# Editing an antibody Fv against a LysM protein

The surface covered by this antibody Fv is a patch of helices and adjoining loops on a LysM peptidoglycan-binding domain-containing protein from Saprospiraceae. It mixes charged side chains with aliphatic and aromatic ones. All structures and effects on binding described here are computed rather than measured.

Target sequence: MTHTPNREVTVTIADGNPTSKNSNAFQYHQIEKGDTLYNLSKKYNTSVDSIKTINNLGDEGIKIGQTIRIQ

Starting Fv: VH: QVQLVQSGAEVKKPGSSVKVSCKASGGTLDIKDISWVRQAPGQGLEWMGGIIPKYDVTNYAQKFQGRVTITADESSAYMELSSLRSEDTAVYYCATLAIEGDDEDKGYWGQGTLVTVSS VL: DIQMTQSPSTLSASVGDRVTITCRASQNVYSYLAWYQQKPGKAPNLLIYKASTLHTGVPSRFSGSGSGTEFTLTISSLQPDDLATYYCQQYNGGITFGQGTKVEVK

Predicted structure:
Amino acid sequence: MTHTPNREVTVTIADGNPTSKNSNAFQYHQIEKGDTLYNLSKKYNTSVDSIKTINNLGDEGIKIGQTIRIQ
Amino acid sequence: QVQLVQSGAEVKKPGSSVKVSCKASGGTLDIKDISWVRQAPGQGLEWMGGIIPKYDVTNYAQKFQGRVTITADESSAYMELSSLRSEDTAVYYCATLAIEGDDEDKGYWGQGTLVTVSS
Amino acid sequence: DIQMTQSPSTLSASVGDRVTITCRASQNVYSYLAWYQQKPGKAPNLLIYKASTLHTGVPSRFSGSGSGTEFTLTISSLQPDDLATYYCQQYNGGITFGQGTKVEVK
Repeated sequence: MTHTPNREVTVTIADGNPTSKNSNAFQYHQIEKGDTLYNLSKKYNTSVDSIKTINNLGDEGIKIGQTIRIQ
Repeated sequence: QVQLVQSGAEVKKPGSSVKVSCKASGGTLDIKDISWVRQAPGQGLEWMGGIIPKYDVTNYAQKFQGRVTITADESSAYMELSSLRSEDTAVYYCATLAIEGDDEDKGYWGQGTLVTVSS
Repeated sequence: DIQMTQSPSTLSASVGDRVTITCRASQNVYSYLAWYQQKPGKAPNLLIYKASTLHTGVPSRFSGSGSGTEFTLTISSLQPDDLATYYCQQYNGGITFGQGTKVEVK
């Protein structure tokens, strides 16, 4: 039984982005076995392109344990 | 090594439904993203949709939205296509398509299931 | 949906020829592009993924290149066994296939 951590934990980042409202908090996901950018894009109703752009991912893949920003 | 074995050929009348099964052997299906792809006679490959069992998410090509239902259990995936018409005559494949992930998890295709829709 | 357009639709070449097939995406797919080979009456086989990575067991005469919206499959020296239809597949935004390129061996 645990209250956290949640792979979908929202973290507010205000630097360089006026995200002072809770509704503007960033959403993160910690990579687990079986995760791909494709299936995460479907889980979070976004695109692989968006995820890659947000995280500055070139052609490199994701690694288990890595935390990526979804939004 | 995973082998994907599909249910046998079917002949259907217009307006009916078909459900094709895809069973993994030699492994489990529960962590693999499974796609359904069809190929009409003399035509190319057409992605219909897929299922991501880890997140209990299905995704459908817009063309098939509302007519296709994809489900899965630990060892099998299923694709049901409703309101059949003659242009749905095709070979239907289940597959682990190229997406991100390990080399060993991709490139498996079932043998195909011919579905013929005729009056 | 991201549209994938292959060219040519049909190609005829001799054994030993270098063969090039092109796939164009309607929008950026980065390197999320795969190539499949399908022989008559058979399920497709994965040849290449991530634009240029050979799948295990694929002969080295096959290679892939490109990124963004334009991709190429090359067969450096065509063999009789390469008679097939070839498909590209993107996996950046959904999954879509090109319409296929039929390769005939003279």

Residues are numbered sequentially along each chain. Binder residues are labelled heavy-chain or light-chain, and unlabelled residues belong to the target. Initially, CDR-H2 lies against H29, E32, D35 and the helical stretch from N39 to K43, CDR-H3 meets L37 and Y38, and CDR-L1 reaches V48, D49, K52 and D59. Each mutant is made from, and compared with, the best design so far, called the incumbent.

## Light-chain G94F

Light-chain G94F leaves predicted binding unchanged and is not kept. The glycine only grazes Y38 and K42, and the phenylalanine finds no lasting partner. The pose shifts, bringing heavy-chain K32 against G34 and T36 but breaking the hydrogen bond from heavy-chain D33 to N39, so gains and losses may cancel.

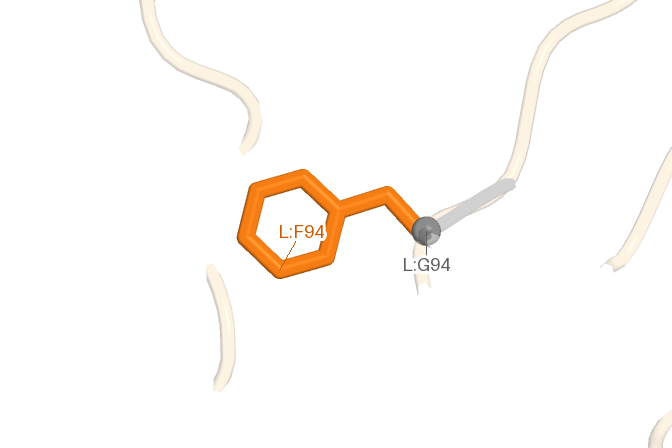
Light-chain G94F, with the old binder laid onto the new pose: old side chain gray, new orange, and no target residue (otherwise blue) near enough to draw. These views use one predicted model apiece and draw its polar contacts as dashes; the text goes by what most predictions agree on, which may be fewer bonds.

## Heavy-chain Y55D and light-chain I95M

The mutant combining heavy-chain Y55D with light-chain I95M ranks lower. In the incumbent, the tyrosine rests against H29, L40 and K43 and hydrogen-bonds to D35, while the isoleucine contacts Y38. An aspartate near D35 could be repelled, but the mutant cannot be placed reliably and neither edit is isolated.

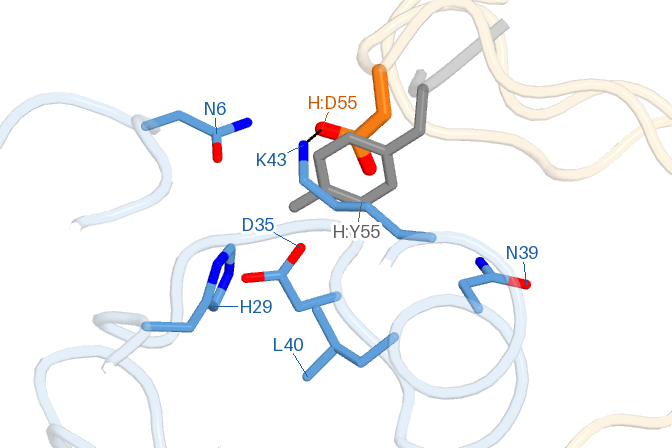
Heavy-chain Y55D with H29, D35, L40 and K43.

## Heavy-chain G107D and light-chain Y32V

Together, heavy-chain G107D and light-chain Y32V greatly improve predicted binding, and both are carried forward. Heavy-chain position 107 makes no stable target contact before or after. The light-chain tyrosine contacts V48 and hydrogen-bonds to K52, whereas the smaller valine sits against V48 and D49.

Elsewhere, heavy-chain E100 gains a backbone hydrogen bond with L37, heavy-chain D102 reaches I64, and light-chain N92 bonds to the V48 backbone, although heavy-chain V57 and I99 loosen from K42 and Y38. Removing the ring may let neighbouring loops settle closer, but the contributions of the edits cannot be separated.

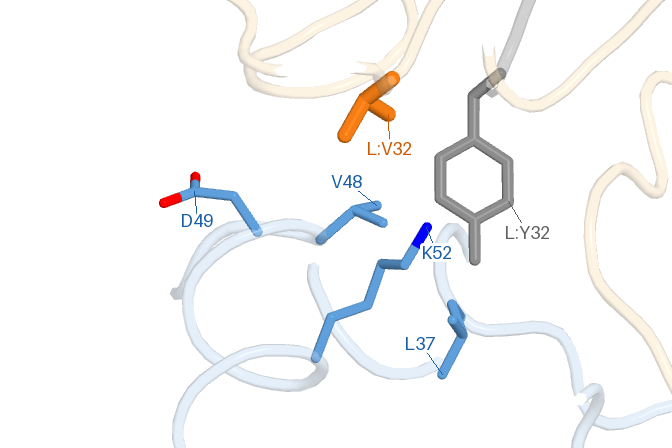
Light-chain Y32V with L37, V48, D49 and K52.

## Heavy-chain D33Y

Heavy-chain D33Y is predicted to be damaging. In CDR-H1, the ring touches Y38 and N39 but lacks the aspartate's hydrogen bond to N39. Heavy-chain K32 gains contacts, while heavy-chain I52, Y55 and D102 lose theirs with K42, L40 and I64, respectively. A short polar side chain seems to fit better here.

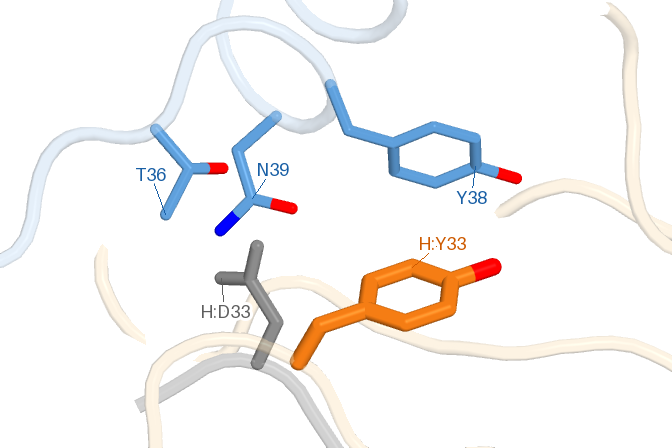
Heavy-chain D33Y with T36, Y38 and N39.

## Heavy-chain I99V and G101Y

With heavy-chain I99V and G101Y, the Fv is predicted to bind more weakly. Both original CDR-H3 residues only skim the target. The valine has no stable contact, while the tyrosine lies along G34, D35, T36 and I62 and bonds to the target backbone. These gains may be outweighed by losing the heavy-chain E100 backbone bond to L37 and the heavy-chain D102 contact with I64.

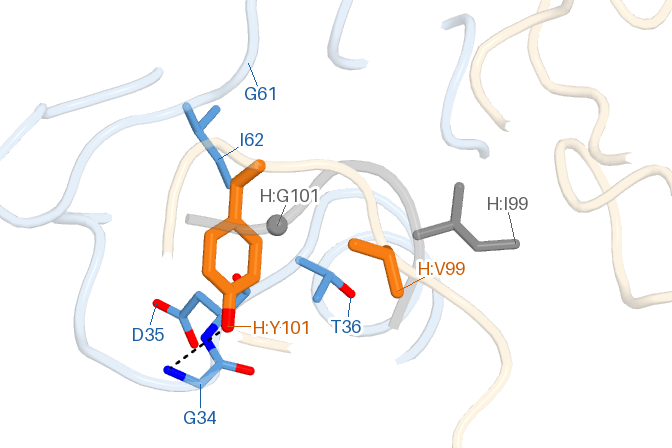
Heavy-chain G101Y and I99V with G34, D35, T36 and I62.

## Light-chain G94S

Light-chain G94S is predicted to be tolerated, and the incumbent stays. Like the glycine, the serine only brushes Y38. A new hydrogen bond from the light-chain G93 backbone to K42 brings no evident advantage.

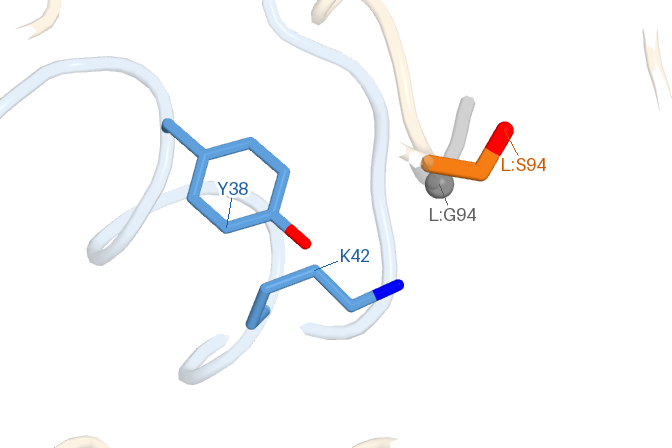
Light-chain G94S with Y38 and K42.

## Heavy-chain K54W and I99V

Predicted binding is reduced by heavy-chain K54W with I99V. The lysine forms salt bridges with E32 and D35 and bonds to the K33 backbone, whereas tryptophan offers only a hydrogen bond to E32. The valine remains marginal, and heavy-chain D33 loses its bond to N39. Removing a positive charge beside an acidic loop is a plausible cause, although the valine may contribute.

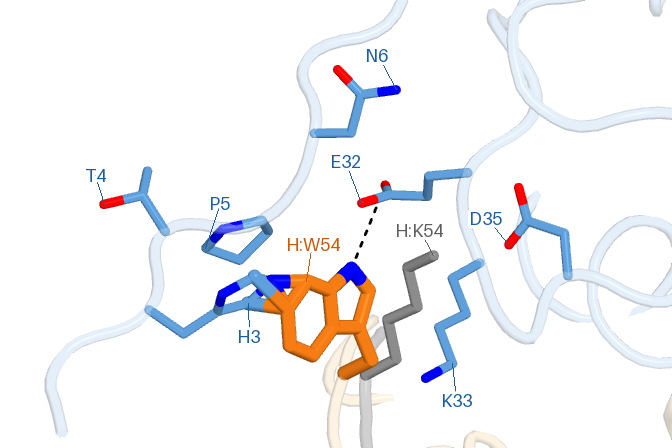
Heavy-chain K54W with E32, K33 and D35.

## Heavy-chain Y55S and E100M

Heavy-chain Y55S with E100M ranks far lower. Serine is too short to reproduce the tyrosine's contacts with H29, L40 and K43, and methionine cannot replace the glutamate's salt bridge to K52. Either loss could matter, but no dependable model of the complex emerges to distinguish them.

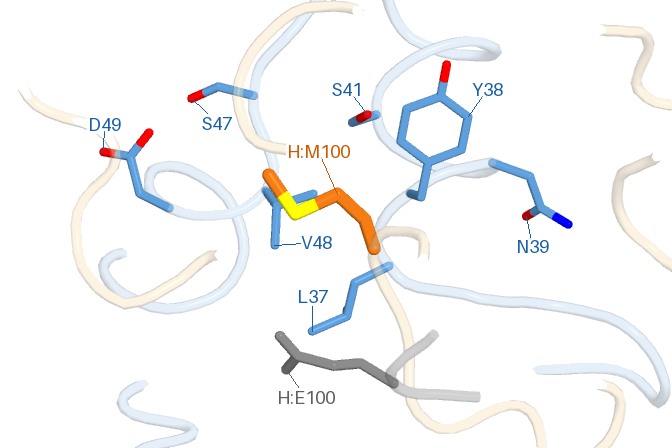
Heavy-chain E100M, laid onto the earlier design's pose, with L37, Y38, V48 and D49.

## Heavy-chain I52M and light-chain I95P

The pairing of heavy-chain I52M and light-chain I95P is predicted to be severely damaging. The isoleucines contact the same helix, the first at N39 and K42, the second at Y38. Methionine exchanges K42 for D35, and proline scarcely reaches Y38. The pose shifts and light-chain V32 leaves V48 and D49, suggesting that one or both isoleucines help to seat the Fv.

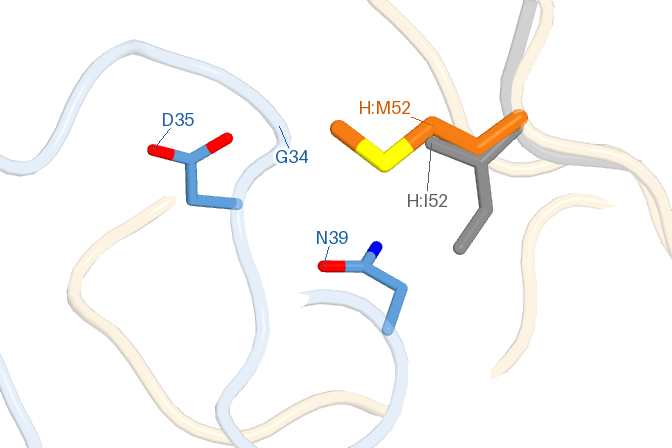
Heavy-chain I52M with G34, D35 and N39, the old binder laid onto the new pose.

## Heavy-chain A98R and I99S

Predicted binding is sharply reduced by heavy-chain A98R and I99S. The original residues make only glancing contact between T36 and Y38, and the mutant's placement is uncertain, so the contacts do not explain the result. There may simply be too little room for arginine.

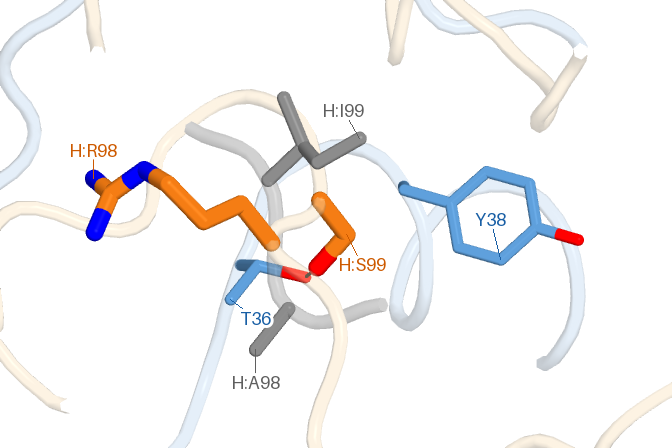
Heavy-chain A98R and I99S with T36 and Y38.

## Light-chain Y30F and G94N

Light-chain Y30F with G94N ranks level with the incumbent and is not retained. Phenylalanine preserves the tyrosine's contact with D49, suggesting that the hydroxyl is dispensable here. The asparagine adds a hydrogen bond to K42 and heavy-chain N59 adds one to Y38, perhaps only replacing bonds to water.

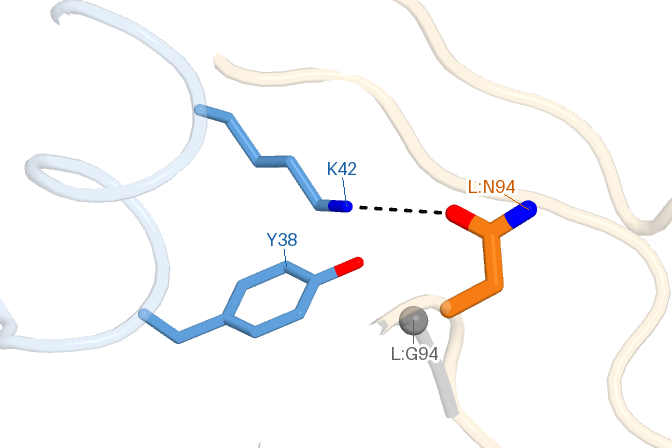
Light-chain G94N with Y38 and K42, the old binder laid onto the new pose.

## Heavy-chain D33L and light-chain N92K

The mutant carrying heavy-chain D33L and light-chain N92K is predicted to bind much more weakly. Leucine cannot make the aspartate's hydrogen bond to N39, and the long lysine is unlikely to reproduce the asparagine's compact bonding with V48 and D49. With no reliable pose for the mutant, both explanations remain tentative.

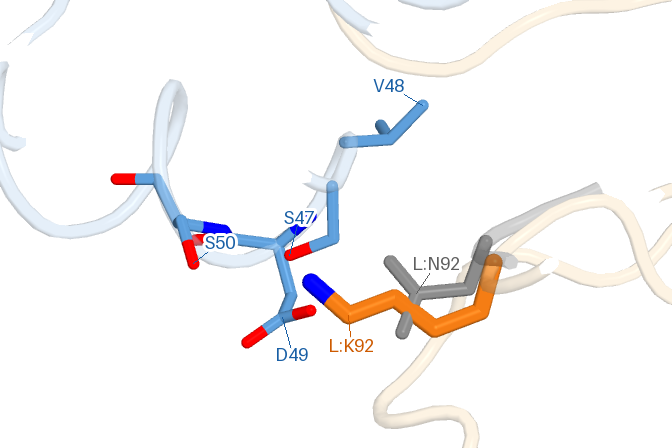
Light-chain N92K, laid onto the earlier design's pose, with S47, V48, D49 and S50.

## Light-chain G93F and G94F

Light-chain G93F and G94F are predicted to be advantageous together, and this mutant becomes the incumbent. Where the CDR-L3 glycines hardly reach the target, light-chain F94 lies against K42 and light-chain F93 skims K42, T46 and S47. Light-chain V32 loses contact with D49.

An aromatic ring can cover the aliphatic part of a lysine, which may explain the gain. However, light-chain G94F alone is neutral in the starting design, so any benefit from it may depend on its neighbour or on the edits already retained.

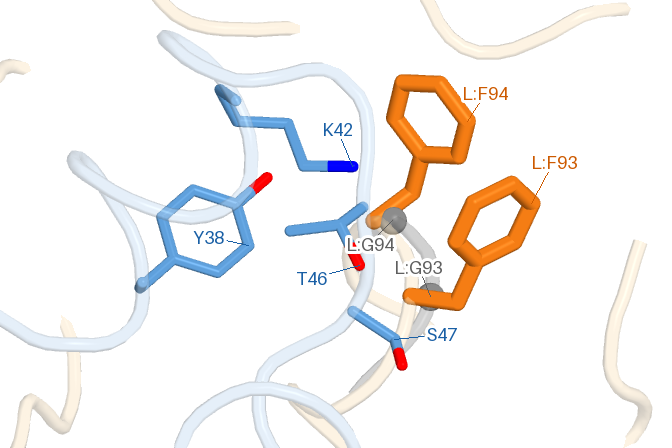
Light-chain G93F and G94F with Y38, K42, T46 and S47.

## Heavy-chain N59R

Heavy-chain N59R ranks far below the incumbent. Arginine keeps the asparagine's contact with K42 and adds a bond to its backbone, but heavy-chain D33 loses its bond to N39 and heavy-chain Y55 leaves L40. Extra bulk and positive charge beside K42 and K43 may unsettle this region despite new contacts elsewhere.

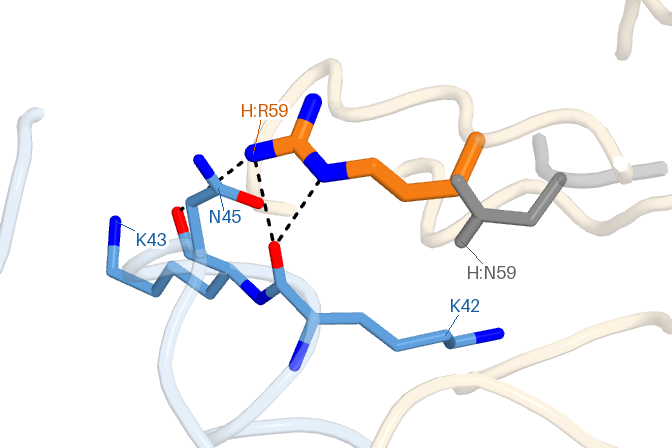
Heavy-chain N59R with K42, K43 and N45.

## Heavy-chain I99G

With heavy-chain I99G, the Fv is predicted to bind more tightly, and the edit is kept. The isoleucine only grazes T36, whereas glycine forms backbone-to-backbone hydrogen bonds with L37 and Y38. Having no side chain probably lets CDR-H3 approach or bend in a way that valine and serine, tested only alongside other edits, may not permit.

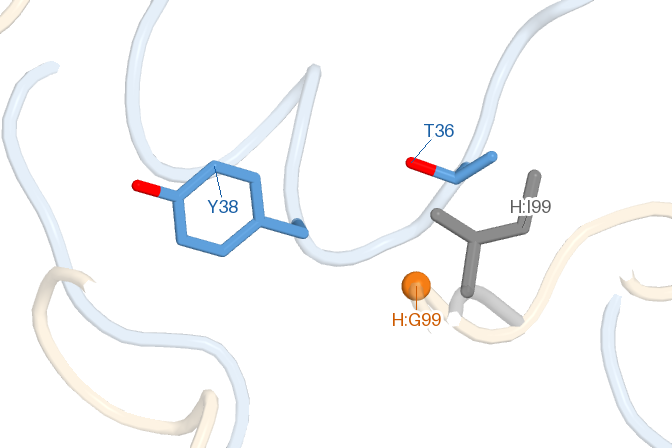
Heavy-chain I99G with T36 and Y38, the old binder laid onto the new pose.

## What the target wants from a binder

The best design carries heavy-chain I99G and G107D with light-chain Y32V, G93F and G94F. It ranks far higher than the start, and its interface is modelled with confidence.

Final Fv: VH: QVQLVQSGAEVKKPGSSVKVSCKASGGTLDIKDISWVRQAPGQGLEWMGGIIPKYDVTNYAQKFQGRVTITADESSAYMELSSLRSEDTAVYYCATLAGEGDDEDKDYWGQGTLVTVSS VL: DIQMTQSPSTLSASVGDRVTITCRASQNVYSVLAWYQQKPGKAPNLLIYKASTLHTGVPSRFSGSGSGTEFTLTISSLQPDDLATYYCQQYNFFITFGQGTKVEVK

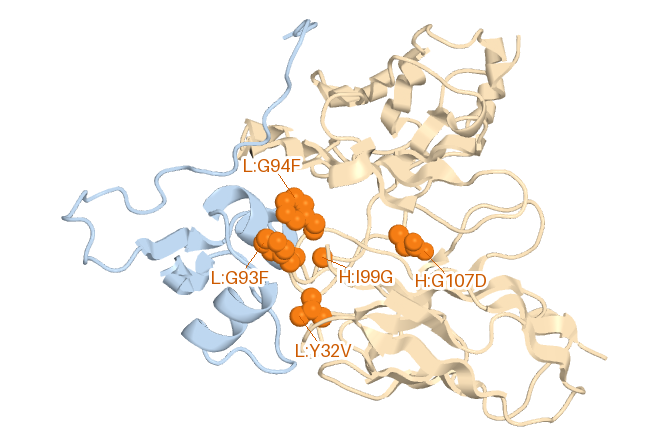
The final complex, with the target pale blue, the binder pale orange and side chains that differ from the start as orange spheres.

On the heavy-chain side, the predictions favor a positive charge at position 54 facing E32 and D35, a hydrogen-bonding aromatic at 55, and short polar residues at 33 and 59 beside Y38, N39 and K42. Branched aliphatic residues at heavy-chain 52 and light-chain 95 appear to suit the same helix. Glycine at heavy-chain 99 and glutamate at 100 bring the CDR-H3 backbone against L37 and Y38, with the glutamate also pairing with K52.

On the light-chain side, they favor a small hydrophobic residue at 32 against V48, asparagine at 92 for V48 and D49, and aromatic rings at 93 and 94 near K42, although these preferences rest on paired edits. They argue against bulky replacements at heavy-chain 33 and 59, and against adding local contacts at the expense of the existing hydrogen bonds to L37 and N39.